Biochemist: The target is the FAD assembly factor SdhE from a Deltaproteobacteria bacterium: MDEERDIIIKKIRFHASKRSSLELELVLNRFLDRCLESFDCDELLSVEKLLSVDDLELSKAIFRKKSPPVEMEHGLWQRILDSIYEDE

The starting nanobody, numbered sequentially along its chain, is: QVQLVESGGGLVQAGGSLTLSCVASGRSISGASMGWFRQAPGKEREFVAAITARRGTTNYADSVKGRFTISRDDAKNTVYLQMNSLKPEETAVYYCAAGVFLSRSSSPSDYRYWGQGTQVTVSS

Backbone model:
Amino acid sequence: MDEERDIIIKKIRFHASKRSSLELELVLNRFLDRCLESFDCDELLSVEKLLSVDDLELSKAIFRKKSPPVEMEHGLWQRILDSIYEDE
Amino acid sequence: QVQLVESGGGLVQAGGSLTLSCVASGRSISGASMGWFRQAPGKEREFVAAITARRGTTNYADSVKGRFTISRDDAKNTVYLQMNSLKPEETAVYYCAAGVFLSRSSSPSDYRYWGQGTQVTVSS
Repeated sequence: MDEERDIIIKKIRFHASKRSSLELELVLNRFLDRCLESFDCDELLSVEKLLSVDDLELSKAIFRKKSPPVEMEHGLWQRILDSIYEDE
Repeated sequence: QVQLVESGGGLVQAGGSLTLSCVASGRSISGASMGWFRQAPGKEREFVAAITARRGTTNYADSVKGRFTISRDDAKNTVYLQMNSLKPEETAVYYCAAGVFLSRSSSPSDYRYWGQGTQVTVSS
């Protein structure tokens, strides 16, 4: 379990860093830095699926605060948006 | 994947002025907040100024307010630091940094990309 979790987390970090848009990369890494360690396995799989979405669709969802572009657990999308937009 | 390159440093007499530039390449900085930090020998890196991406809202260290001005020109992918009335204690390597569009943060950990720095030496 711990090794499988670590593999998924490394994949998530890799895909977040491989964006053509600097703005998107920066906001994704802000979200991951704040939230990633708190996610259970189902949430990690949902995040991995989210990061498979191309830059255009993901940017629309995040910066226009639209519905999530993939199915997600209840409340997860709002936690993601809050982690990006919360001042501190 | 984005490279930040500072320039405009050099030797200046106390009371003098310099303009630093930070040119980004690889990707546009239009969606990123930008900051300037500095580090003197034997000291920790300290915050100088930041400017947000969208509104252009600024934040300055108290020690430089009224003397330094941060600005950006997204069309040239460049950030500037105008430094006036320079003091000898402002001798340091000055670094440009990029972070999330909302950031006006004075913390270096909030910035993901950094330049290599440019030396500013203020002689008394």

Where do they meet?

Structural biologist: Mostly along a target helix bearing hydrophobic L22, L26 and V27 beside acidic E23 and E25. The nanobody's CDR3 covers this stretch and reaches target F63 and Y85, while CDR1 and CDR2 supply salt bridges. All structures and binding effects here are computed, not measured.

Biochemist: Imagine changing the nanobody's R to K at position 27, I to L at 29 and G to R at 31. How would affinity compare?

Structural biologist: Predicted affinity is far lower. In CDR1, R27 touches target L22, pairs with E25 and hydrogen-bonds to R19's backbone. Lysine may not manage all that, but the variant has no reliable pose to check.

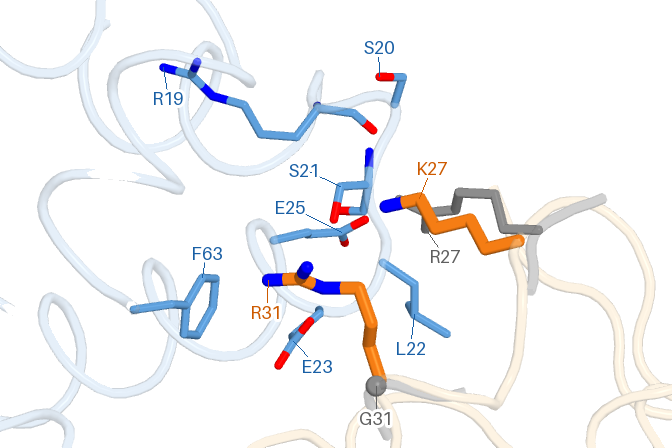
R to K at 27 and G to R at 31, overlaid on the earlier pose near target R19, L22 and E25, with old side chains gray, new ones orange and target residues blue. Only one of the repeated predictions is pictured each time, with dashes for its possible hydrogen bonds; the text follows the consensus of the predictions, so the two can differ.

Biochemist: Would S to M at position 28 with R to Y at 112 be a step backward?

Structural biologist: Yes, predicted binding worsens. Nanobody S28 only grazes the target, but R112 pairs with target E25 and hydrogen-bonds to N29. Tyrosine lacks its charge, which may matter, though the new pose is uncertain.

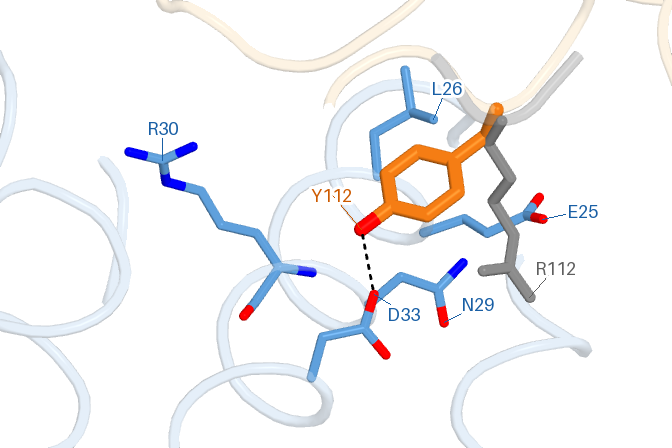
R to Y at 112, near target E25 and N29.

Biochemist: Do R to I at position 54, F to S at 101 and Y to W at 113 gain binding?

Structural biologist: No, they are predicted to lose heavily, with no dependable pose. They remove the charge facing target E23, the ring against V27, F63 and Y85, and the hydroxyl available to E25. Any could be responsible.

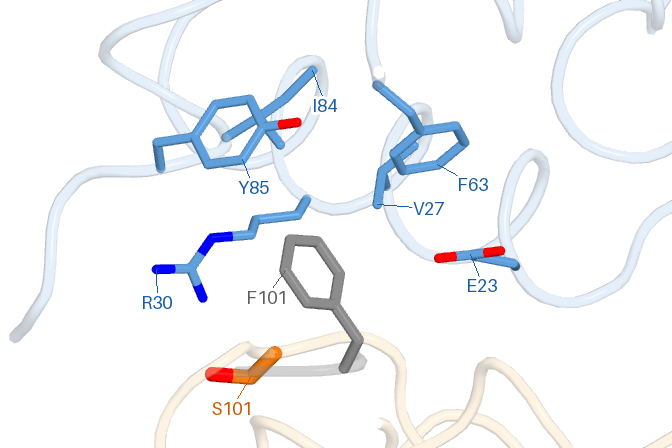
F to S at 101, overlaid on the earlier pose near target V27, F63 and Y85.

Biochemist: How would I to L at position 29 with G to D at 99 compare?

Structural biologist: Much weaker, by prediction, and not reliably docked. The original residues just brush target L22 and L26, respectively. Aspartate may crowd that greasy surface with a charge.

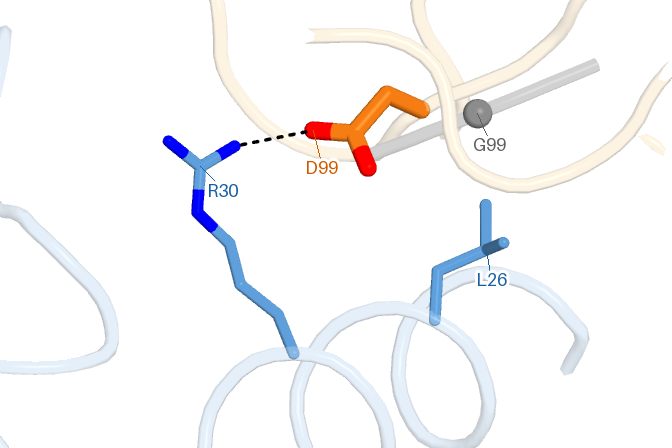
G to D at 99, near target L26 and R30.

Biochemist: Would G to L at position 31 with R to F at 112 set us back?

Structural biologist: Yes, modelled binding falls sharply, leaving the pose unresolved. Leucine adds bulk near target E23, and phenylalanine cannot reproduce arginine's polar bonds to target E25 and N29.

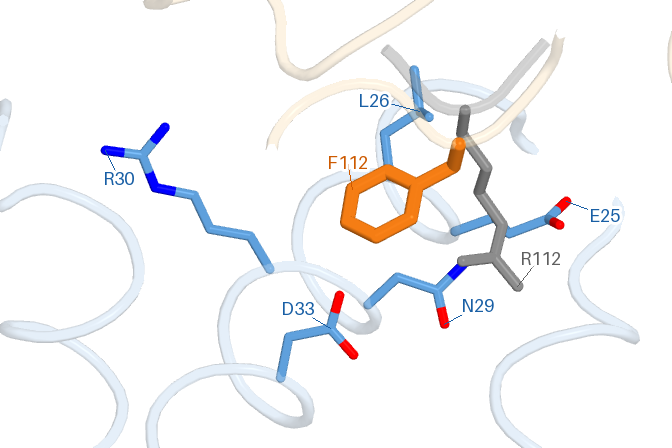
R to F at 112, near target E25 and N29.

Biochemist: Is R to K at position 54 with F to D at 101 a gain?

Structural biologist: Yes, a predicted gain, making this the incumbent. Nanobody K54 keeps the salt bridge to target E23. D101 gives up the ring's contacts, but neighbouring L102 now reaches target R30 and E88, which may compensate.

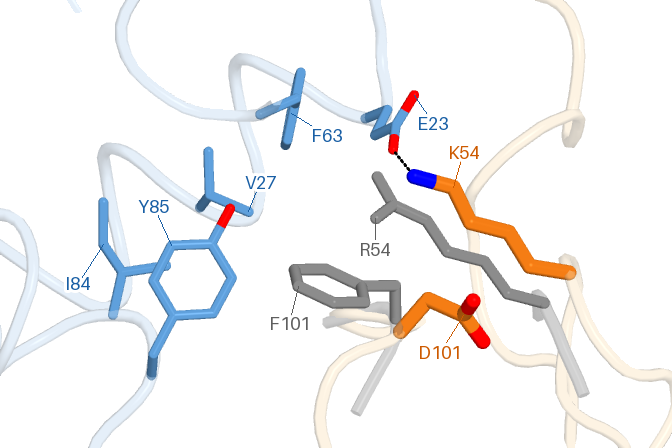
F to D at 101 and R to K at 54, near target E23, F63 and Y85.

Biochemist: Take G to L at position 31, R to K at 55 and R to F at 112. How does affinity compare with the incumbent's?

Structural biologist: The prediction is far lower, without a trustworthy pose. Nanobody R55 has no steady contact to lose, whereas R112 here pairs with target E25 and D33. The changes at 31 and 112 again come together, so blame stays unassigned.

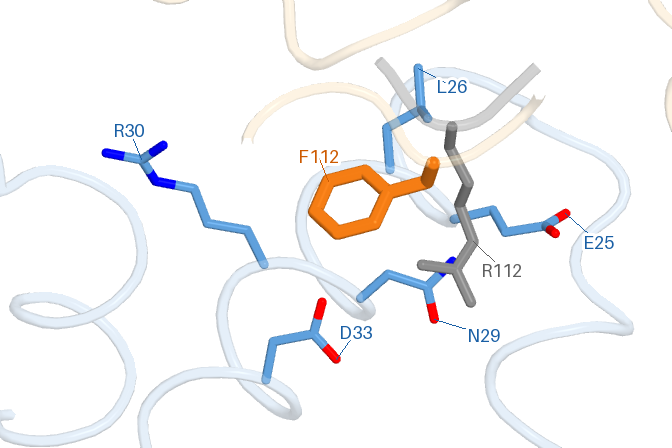
R to F at 112, near target E25 and D33.

Biochemist: Would D to F at position 101 with L to F at 102 be a step backward?

Structural biologist: No, a predicted step forward, and both are kept. Nanobody F101 again nestles against target V27, F63 and Y85. F102 lies against R30 and E88, giving up leucine's contacts with I84 and Y85. Adjacent rings plausibly cover this surface better.

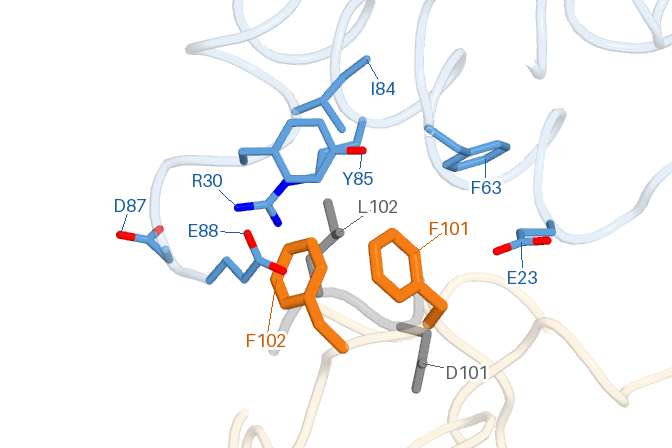
L to F at 102 and D to F at 101, near target R30, F63, Y85 and E88.

Biochemist: Do A to S at position 32 and F to L at 101 add binding?

Structural biologist: No, a large loss is expected, and the docking is uncertain. Serine puts a hydroxyl where alanine touches target L22, and leucine offers F63 and Y85 no ring. Since an earlier improvement also lacks that ring, its loss may not be the whole story.

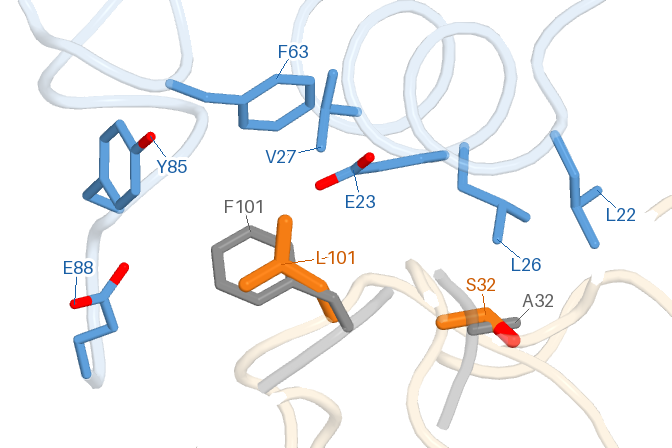
F to L at 101 and A to S at 32, near target L22, F63 and Y85.

Biochemist: Where would I to L at position 29 with F to L at 102 leave affinity?

Structural biologist: Far lower, as modelled. Nanobody residue 29 still skims target L22, while L102 trades R30 and E88 for Y85. That suggests the ring matters, though the change at 29 could contribute.

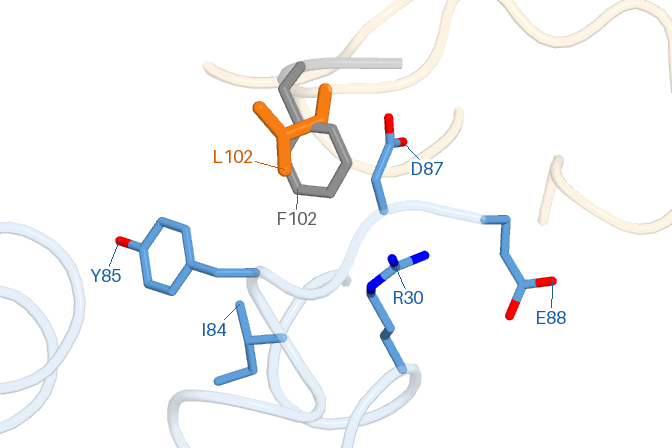
F to L at 102, near target R30, Y85 and E88.

Biochemist: Would F to Q at position 101, F to Y at 102 and Y to S at 113 lose ground?

Structural biologist: Yes, a great deal in the prediction, and no credible pose emerges. All make CDR3 more polar, and serine is too small to replace nanobody Y113 across target L22, E25 and L26.

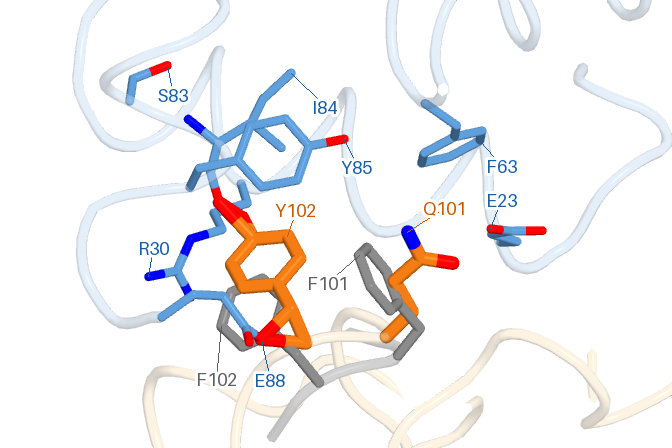
F to Y at 102 and F to Q at 101, near target R30, F63 and Y85.

Biochemist: Should F to L at position 102 with R to Q at 112 count as a gain?

Structural biologist: No, computed binding drops steeply. Nanobody Q112 keeps the hydrogen bond to target N29 and adds one to L26's backbone, but loses the E25 salt bridge. L102 again swaps R30 and E88 for Y85. The added bond apparently cannot offset these losses.

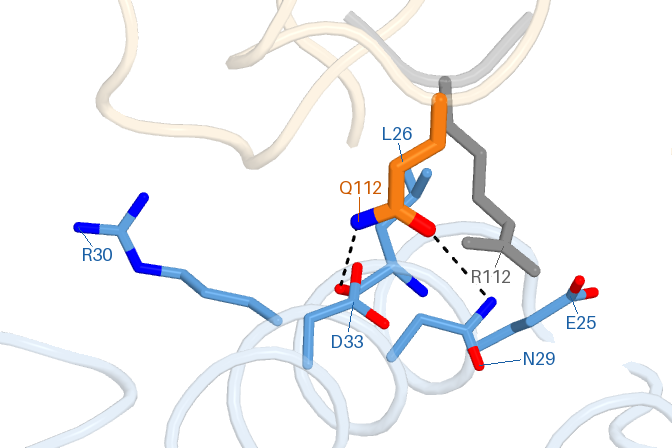
R to Q at 112, near target E25, L26 and N29.

Biochemist: Picture V to F at position 100 with Y to R at 113. How would it compare?

Structural biologist: Predicted affinity is much lower, with no settled pose. Nanobody V100 fits against target L26, V27 and R30, where a ring may be too large. Arginine at 113 could suit target E25 but offers L22 and L26 no aromatic face.

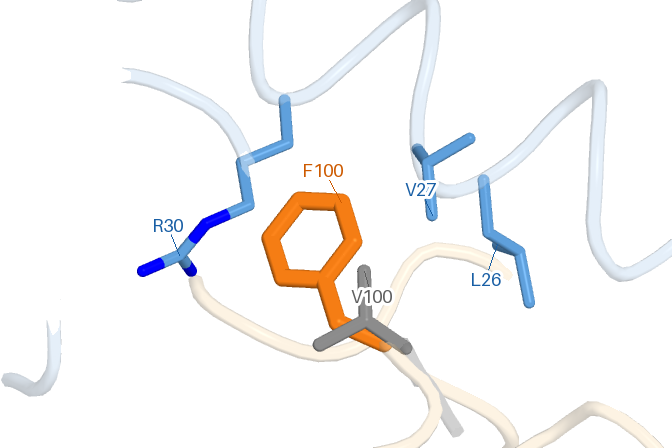
V to F at 100, near target L26, V27 and R30.

Biochemist: Would S to D at position 28, R to D at 55 and T to S at 57 be a retreat?

Structural biologist: No, a predicted advance, and all carry forward. Residue 28 still only grazes target L22, and 55 and 57 make no steady contact. Nanobody K54 switches its salt bridge from target E23 to E88, but the contacts don't clearly explain the gain.

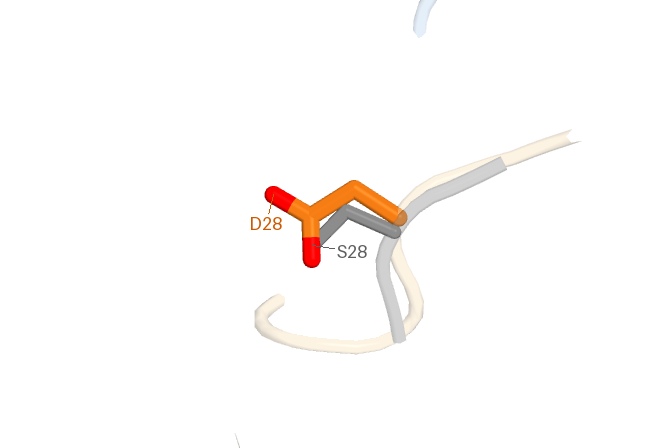
S to D at 28, with no target residue close enough to draw.

Biochemist: Do K to H at position 54 and V to I at 100 gain binding?

Structural biologist: No, the predicted loss is large. Histidine, mostly uncharged, exchanges the salt bridge to target E88 for a hydrogen bond to E23. Isoleucine keeps target V27 and R30 but loses L26, perhaps fitting less snugly.

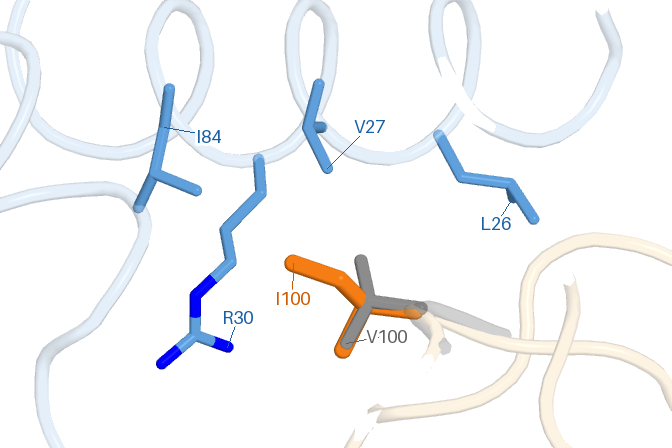
V to I at 100, near target L26, V27 and R30.

Biochemist: How would K to R at position 54, F to L at 102 and R to H at 112 compare?

Structural biologist: Far weaker in the prediction, with an unreliable pose. Position 54 stays positive, but 102 loses a ring now spanning target R30, Y85, D87 and E88, and histidine may fall short of target L26 and N29.

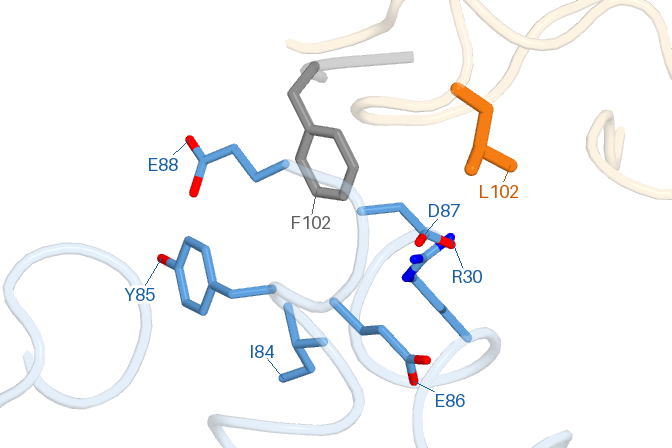
F to L at 102, overlaid on the earlier pose near target R30, Y85, D87 and E88.

Biochemist: Which design comes out best?

Structural biologist: The one with D28, K54, D55, S57 and F102, predicted to bind far better than the start, with a confident interface: QVQLVESGGGLVQAGGSLTLSCVASGRDISGASMGWFRQAPGKEREFVAAITAKDGSTNYADSVKGRFTISRDDAKNTVYLQMNSLKPEETAVYYCAAGVFFSRSSSPSDYRYWGQGTQVTVSS

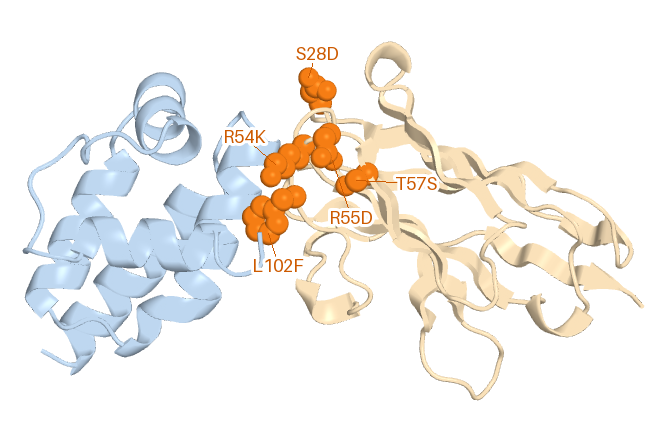
The final complex, target pale blue and nanobody pale orange, with side chains that differ from the start as orange spheres.

Biochemist: So what does this target want?

Structural biologist: The predictions favor a hydrophobic CDR3 core: compact V100 against target L26 and V27, F101 against F63 and Y85, and F102 against R30 and the C-terminal tail. Nanobody V2, A32 and Y113 cover target L22. Around these, they favor R27 and Y113 bonding to target E25, K54 pairing with E88, and R112 hydrogen-bonding to N29.

They disfavor designs that enlarge nanobody positions 31, 99 or 100, replace R112 or Y113, remove the charge at 54, or return 102 to leucine. Every trial combines changes, so these single-position preferences remain inferences.